# Mutating a helical minibinder against a cupin domain

A tyrosine in a proline-rich loop was the most distinctive residue of this site, which lay almost entirely on loops of a cupin type-2 domain-containing protein from a Clostridiales bacterium. The binder was a 66-residue design with two helices.

Target sequence: MKELTVYDCLDFPAEEFGGENEVKRYVRLIASPQTTGERRANIVHTTIPAGAVSEGHVHPDADEYIYFDVGGKAVLDGVEYDVPPKGMVHARAGVKHECVNIGSGTLTLLCVFLPSFEPYGAYPRLIERTREYLSENLQVKSQPPDELEGR

Starting binder: NRKLRMLRRILAELEEEKEEVTQLYQRADAAGESEEILLEIEIAGNKVFRAILAVEEEIDEEEAKQ

Predicted structure:
Amino acid sequence: MKELTVYDCLDFPAEEFGGENEVKRYVRLIASPQTTGERRANIVHTTIPAGAVSEGHVHPDADEYIYFDVGGKAVLDGVEYDVPPKGMVHARAGVKHECVNIGSGTLTLLCVFLPSFEPYGAYPRLIERTREYLSENLQVKSQPPDELEGR
Amino acid sequence: NRKLRMLRRILAELEEEKEEVTQLYQRADAAGESEEILLEIEIAGNKVFRAILAVEEEIDEEEAKQ
């Protein structure tokens, strides 16, 4: 599957994450082997409204680099760090991490996983929805000349 | 091409293995297995997945030679 060259990440399908009584966060799968064909990394866009948290999790086989647009807090193996606007967090493989929106607006994260991995859980639905989105929005490349069409 | 046929056979077998691990993960999750067990199944699945990516890269390189 081919990918878009220039795009608005917010046009990608989003999946809700969070517990039943929690403010939800929204995850968009921007690049992955299963969607765009990118084998080197997973790229994930996350929006965290005020009052929401990206729950603590571990990526045992991949480092994650996390860009915070407006800043926030990160918790890495239980240790809190203040993340400045336009700041970056590097969560090494095996480090449990959590991203916290401490502001009154939306926190946007751009997450890069190295190397790429196969996500489990709710991501299969997001993968399928993202494939559909990409297939609907790809421009058609040039086709073979019509003179070879015999009908 | 003999090399492409072998690589594609290997890929097909690895994809079957990955599907089996995915189904195992889903069954273990539905059965309420511990977070530790689910994480180990995920680790195993990702090792197979990375083998798939490596074989796919070799196929692409070999096709580019043809």

All structures and binding effects here were predicted by a model, and none should be taken as an experimental result. Each step applied mutations to the best binder so far, called the reference, and was compared with it.

## Step 1: L39G, N46R, E57L

The starting binder could not be placed reliably on the target, so these helix 2 residues had no known partners. Predicted binding was reduced, and the mutations were dropped. The variant's position was also uncertain, leaving no contacts to explain the result.

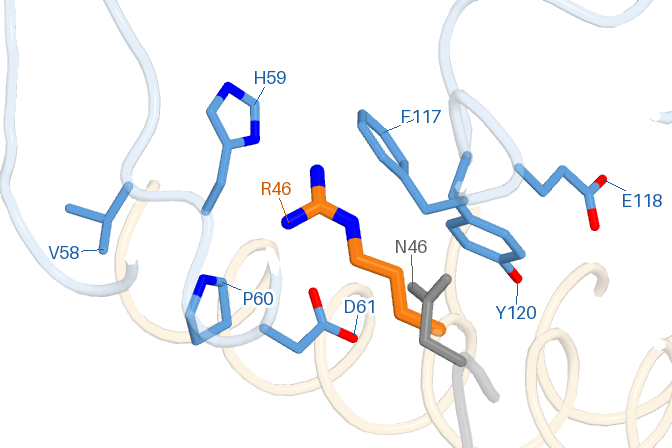
N46R near target P60, D61 and F117, with the old side chain gray, the new one orange and target residues blue. Only one of the repeated predictions is pictured each time, with dashes for its possible hydrogen bonds; the text counts only contacts that most of the models share.

## Step 2: E42M, E56L, E57D

These helix 2 glutamates likewise had no assignable contacts. Their replacement was predicted to stabilize the complex, and the variant became the reference. A defined interface emerged: M42 lay against target Y120, L56 rested on target R39, and D57 formed a salt bridge with that arginine. Nonpolar side chains plausibly covered the tyrosine ring and arginine stem better, though no single mutation could be credited.

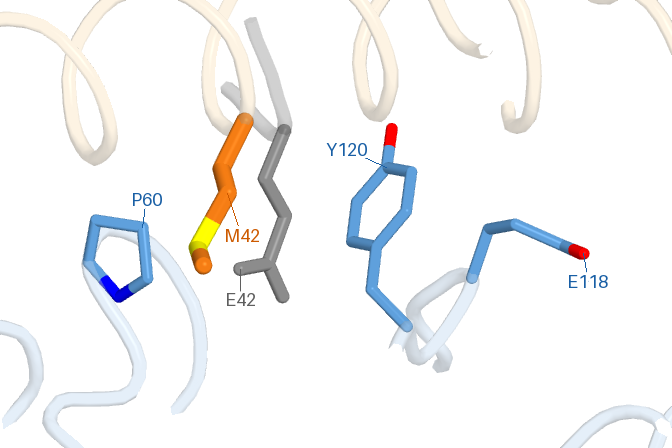
E42M beside target P60, E118 and Y120.

## Step 3: K18R, D29E, M42E

Binder K18 had leaned on target E118 and M42 on Y120, while D29 had no lasting partner. Predicted binding was essentially unchanged, so the reference stayed. R18 only grazed E118, and E42 reached target P60 and Y120. At target D61, binder R50 gained contact as N46 lost its hydrogen bond. Methionine was apparently not essential to the previous gain.

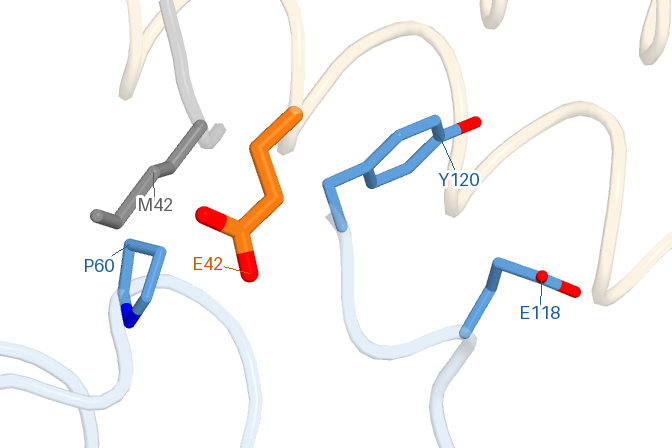
M42E with target P60, E118 and Y120.

## Step 4: K18R, F49H

Binder K18 had touched target E118, and F49 had sat among target P33, Q34, S116, F117 and E118. The pair was predicted to destabilize the complex and was discarded. The binder no longer had a dependable placement. Losing the phenyl ring may have mattered in this background, but no contacts were available to show it.

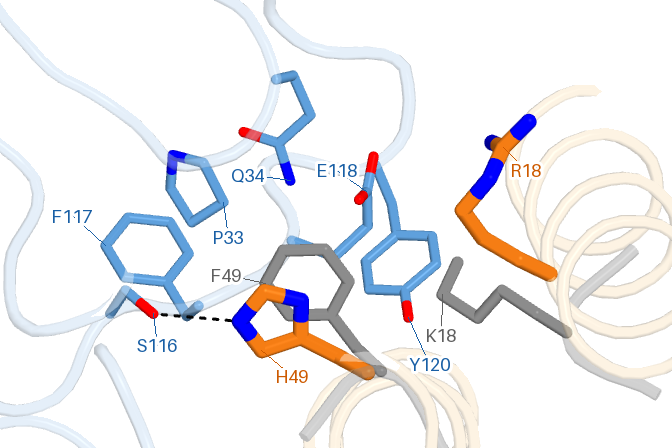
F49H and K18R with target P33, Q34, S116, F117, E118 and Y120.

## Step 5: T22H, I43R, F49H

Binder T22, on helix 1, had only brushed target Y120. I43 had rested on target P60, and F49 in the patch around P33 and F117. Predicted binding improved, giving a new reference.

H22 hydrogen-bonded to target E118 and lay against Y120, which binder V21 now reached too. R43 kept the P60 contact, and H49 hydrogen-bonded to target S116, although binder R50 lost its bonds to D61. Histidine offers both a flat ring and polar nitrogens, which probably suited this mixed surface. Given step 4, any benefit of H49 seemed to depend on its company.

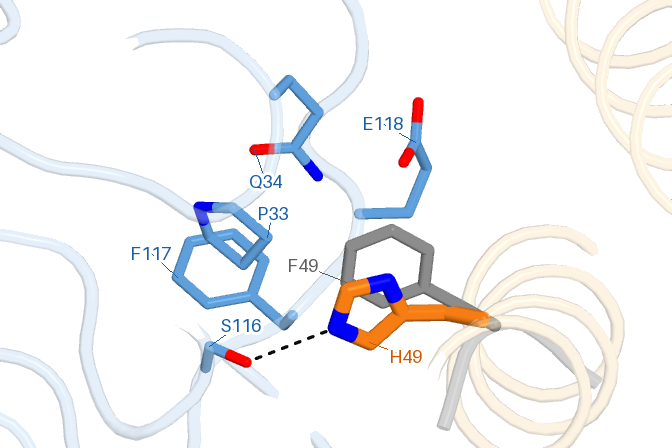
F49H among target P33, Q34, S116, F117 and E118.

## Step 6: E35T, R43K, L53Y

Binder E35 had formed a salt bridge with target K96, R43 had touched P60, and L53 had lain against target R39. The set lowered predicted binding and was not kept. T35 lost K96, K43 stayed on P60, and Y53 touched P33 as well as R39. Binder K18 lost its salt bridge to E118, V21 left Y120 and L56 left R39, suggesting that the bulky tyrosine may have shifted the binder.

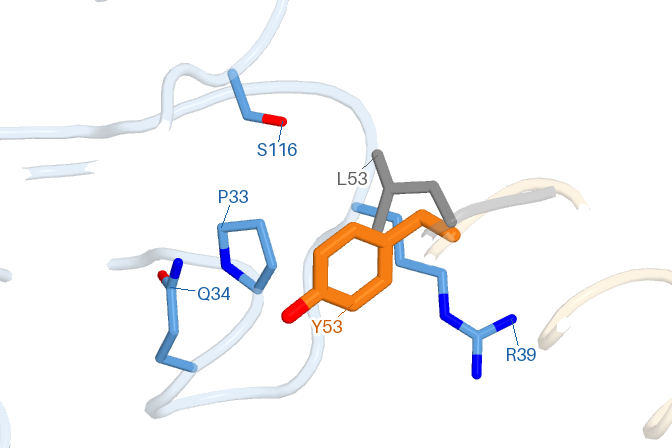
L53Y near target P33, Q34 and R39.

## Step 7: K18R, R27A, D29E

On helix 1, K18 had made a salt bridge with target E118, whereas R27 and D29 had no persistent target contacts. These mutations were predicted to stabilize the complex and were carried forward. R18 touched E118 without the salt bridge, and the other two stayed off the interface. The contacts did not explain the gain, though alanine's helix preference might have helped.

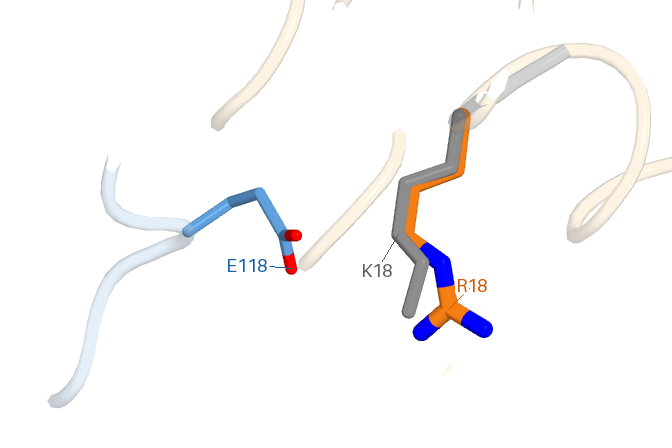
K18R next to target E118.

## Step 8: I10R, L39I

Binder I10 had been away from the interface, and L39 had covered target V58 and P60. Predicted binding improved, and this variant took over as the reference. R10 found no partner, and I39 touched the same residues as leucine. A better fit of the branched side chain was possible, but the contacts gave no clear reason.

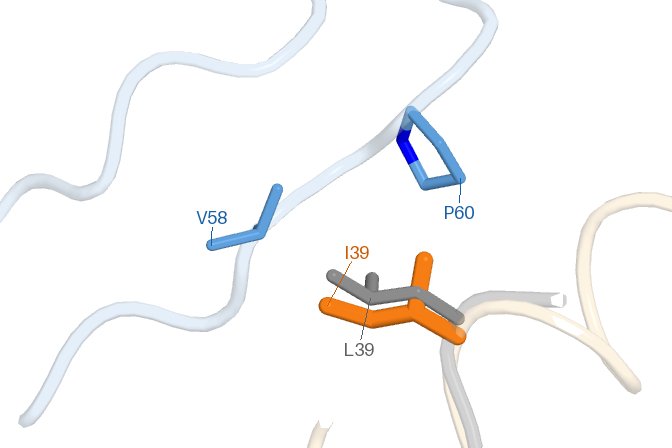
L39I against target V58 and P60.

## Step 9: R18Q, I39L, H49F

Binder R18 had touched target E118, I39 had covered V58 and P60, and H49 had hydrogen-bonded to S116. The combination was predicted to destabilize the complex greatly and was rejected. Q18 gained a hydrogen bond to E118 and L39 kept its partners, but binder V21 left Y120. F49 could not hydrogen-bond to S116, a plausible contributor to the loss.

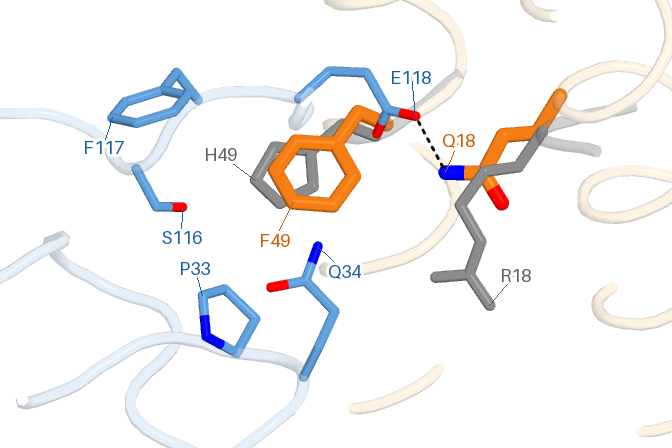
H49F and R18Q with target P33, Q34, S116, F117 and E118.

## Step 10: I39M, M42F, H49Y

Binder I39 had contacted target V58 and P60, M42 had spanned P60 and Y120, and H49 had bonded to S116. Predicted binding fell sharply, so the reference stood. M39 lost V58, F42 added F117, and Y49 hydrogen-bonded to Q34 instead of S116. Binder H22 came off E118 and V21 off Y120, so the larger rings may have displaced helix 1.

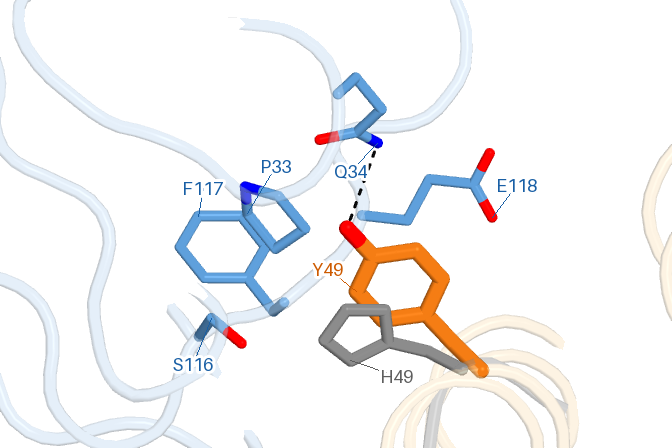
H49Y among target P33, Q34, S116, F117 and E118.

## Step 11: R18P, Y25F, M42R

Binder R18 had rested on target E118, Y25 on Y120, and M42 on both P60 and Y120. A large destabilization was predicted, and the set was dropped. P18 barely reached the target, F25 kept Y120 and added G121, and R42 lost Y120. Proline lacks the backbone NH that a helix needs, making it a likely culprit alongside the lost tyrosine contact.

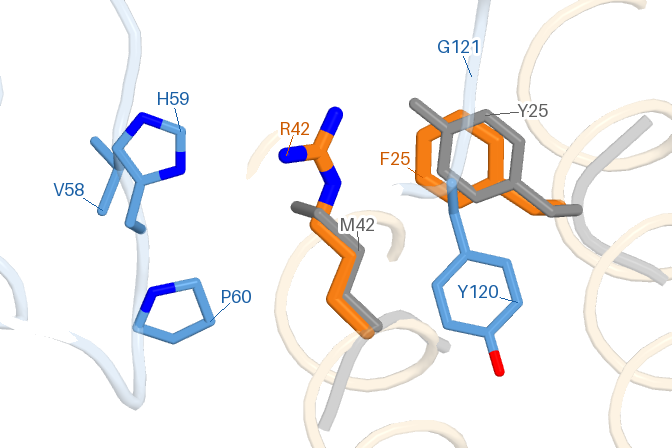
M42R and Y25F near target V58, P60, Y120 and G121.

## Step 12: R18Y, D57E

Binder R18 had contacted target E118, and D57 had paired with target R39. Predicted binding was greatly reduced, and neither mutation was kept. E57 retained the salt bridge and Y18 hydrogen-bonded to E118. However, binder H22 lost E118 and touched target P124, while V21 lost Y120. The new tyrosine may have competed with H22 for the glutamate.

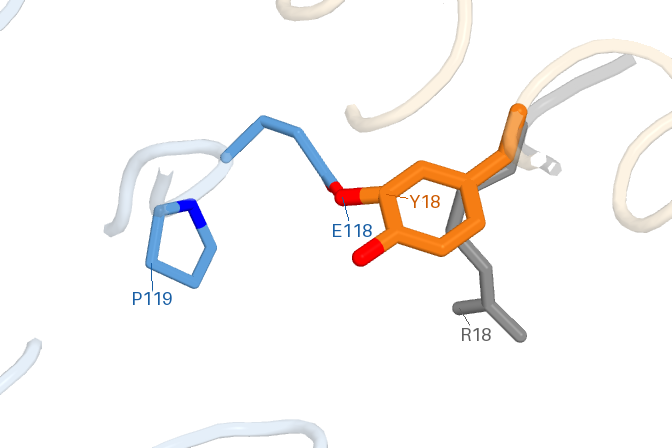
R18Y beside target E118 and P119.

## Step 13: M42Q, R43K, L53R

Binder M42 had spanned target P60 and Y120, R43 had touched P60, and L53 had covered P33 and R39. Together the mutations were predicted to destabilize the complex, leaving the reference in place. Q42 lost P60, which K43 kept. R53 hydrogen-bonded to the backbone of target R39 but lost P33. Thinner nonpolar coverage and neighboring positive charges could both have hurt.

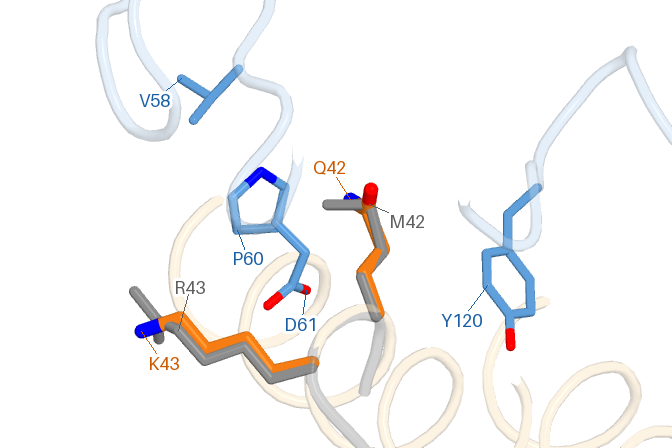
M42Q and R43K with target V58, P60, D61 and Y120.

## Step 14: R18K, N46G

Binder R18 had touched target E118. N46 had hydrogen-bonded to target D61 and the E118 backbone while leaning on F117. Predicted binding stayed about the same, and the reference was retained. K18 kept its partner, but G46 only skimmed D61. A new salt bridge from binder R50 to D61 may have compensated.

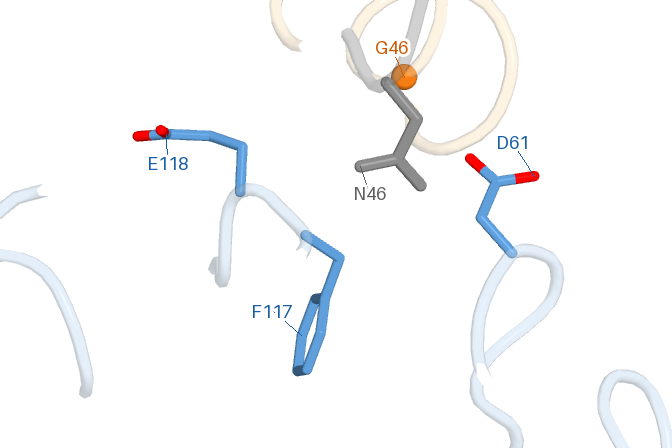
N46G near target D61, F117 and E118.

## Step 15: R18K, H22T, R43I

Binder R18 had contacted target E118, H22 had bonded to it while touching Y120, and R43 had rested on P60. Predicted binding was reduced, and the variant was set aside. K18 and I43 kept their partners, whereas T22 lost E118 and hardly reached Y120. The missing histidine was the likeliest cause, although R43I could have contributed.

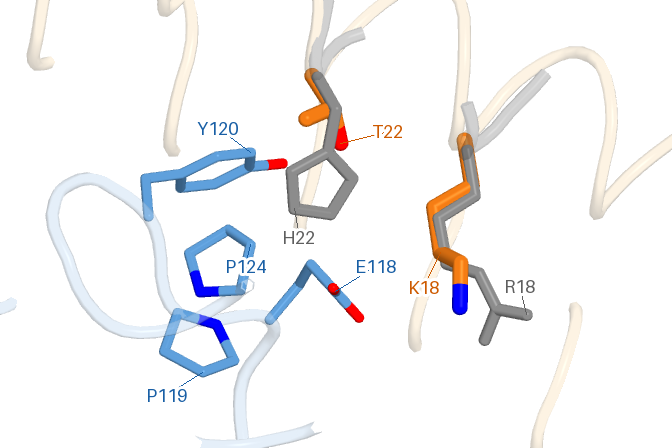
H22T and R18K with target E118, P119, Y120 and P124.

## Step 16: G45L, N46M, D57E

Binder G45 had lightly touched target E118 and Y120, N46 had bonded to D61 and E118, and D57 had paired with R39. The set was predicted to destabilize the complex severely and was discarded. L45 pressed against E118 and Y120, while binder V21 and H22 both lost Y120. M46 made no hydrogen bonds, and E57 scarcely reached R39. Because N46G had been tolerated, crowding seemed a better explanation than the lost hydrogen bonds alone.

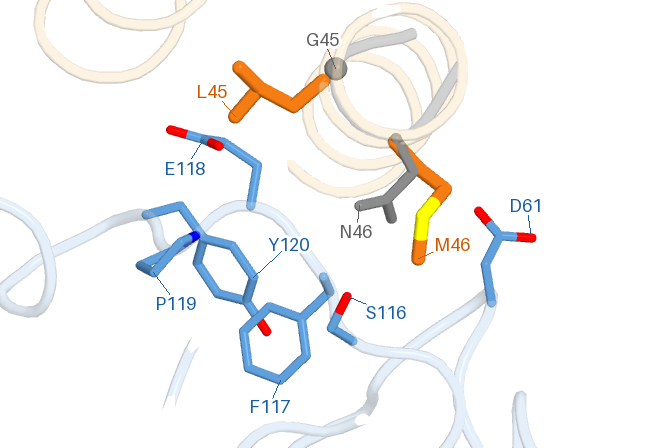
N46M and G45L near target D61, F117, E118 and Y120.

## Step 17: R18K, L38I, M42Q

Binder R18 had touched target E118 and M42 had spanned P60 and Y120, while L38 had no regular partner. No real change in binding was predicted, so the reference remained. All three positions kept their contact patterns. Glutamine could apparently stand in for methionine, which pointed toward R43K or L53R as the trouble in step 13.

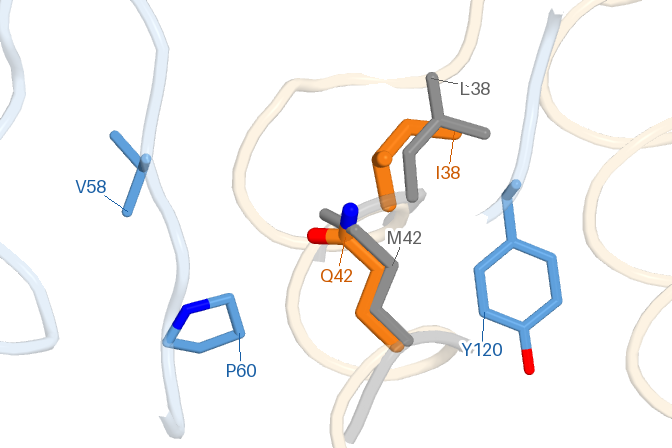
M42Q and L38I with target V58, P60 and Y120.

## Step 18: Y25H, E35D

Binder Y25 had lain against target Y120, and E35 had paired with K96. Predicted binding was effectively unchanged, and the mutations were not adopted. H25 kept Y120, while the shorter D35 lost K96. That salt bridge seemed dispensable, making E35T a weaker suspect in step 6.

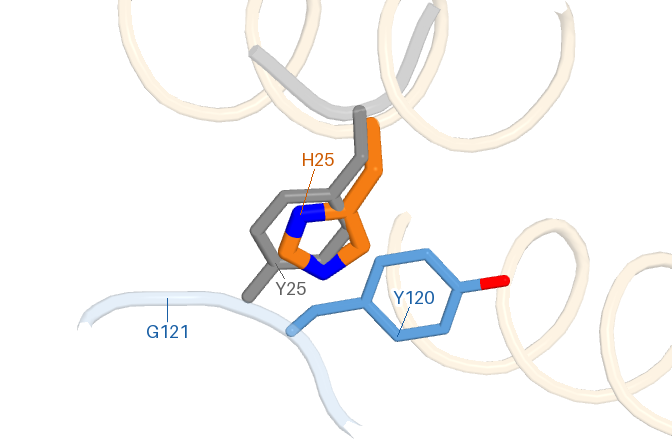
Y25H beside target Y120 and G121.

## Step 19: R43L, D57S, D60K

Binder R43 had touched target P60, and binder D57 and D60 had both formed salt bridges with target R39. Predicted binding was reduced, so the reference held. L43 stayed on P60, but S57 only grazed R39, K60 had no stable contact, and binder I39 lost V58. Removing the negative charge around the arginine probably drove the loss.

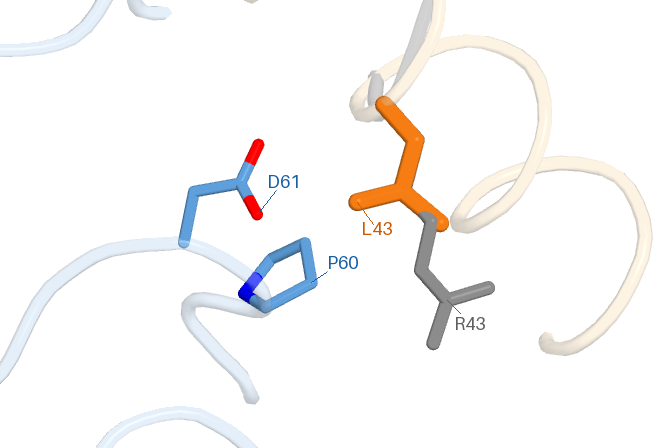
R43L near target P60 and D61.

## What this target wants from a binder

The best design came from step 8 and carried I10R, K18R, T22H, R27A, D29E, L39I, E42M, I43R, F49H, E56L and E57D. Its predicted binding was far better than the start's, with a confidently modelled interface.

Final binder: NRKLRMLRRRLAELEEEREEVHQLYQAAEAAGESEEILIEIMRAGNKVHRAILAVLDEIDEEEAKQ

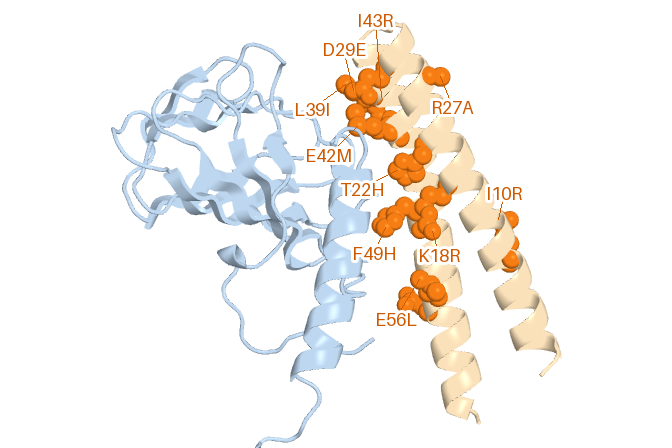
The final complex, with the target pale blue, the binder pale orange and side chains that differ from the start as orange spheres.

Mutations always came in groups, so single-position preferences remained inferences. Around target E118 and Y120, the predictions favored histidine at binder 22, supported by V21, a ring at 25, and arginine or lysine at 18. Near target S116, they favored the small, hydrogen-bonding ring of H49 once H22 and R43 were present.

Over target V58 and P60, the predictions favored binder I39 and R43, with methionine or glutamine at 42. At target R39, they favored leucines at 53 and 56 for nonpolar cover and aspartates at 57 and 60 for charge pairing. Binder E35 and N46 made appealing polar contacts but appeared replaceable.

The predictions disfavored variants with proline or tyrosine at 18, bulk at 45, larger rings at 42 and 49, tyrosine or arginine at 53, or the acidic pair removed. Several of the largest predicted losses gained a local contact while pulling helix 1 residues off target E118 or Y120, so the favored binder kept both helices seated on that loop.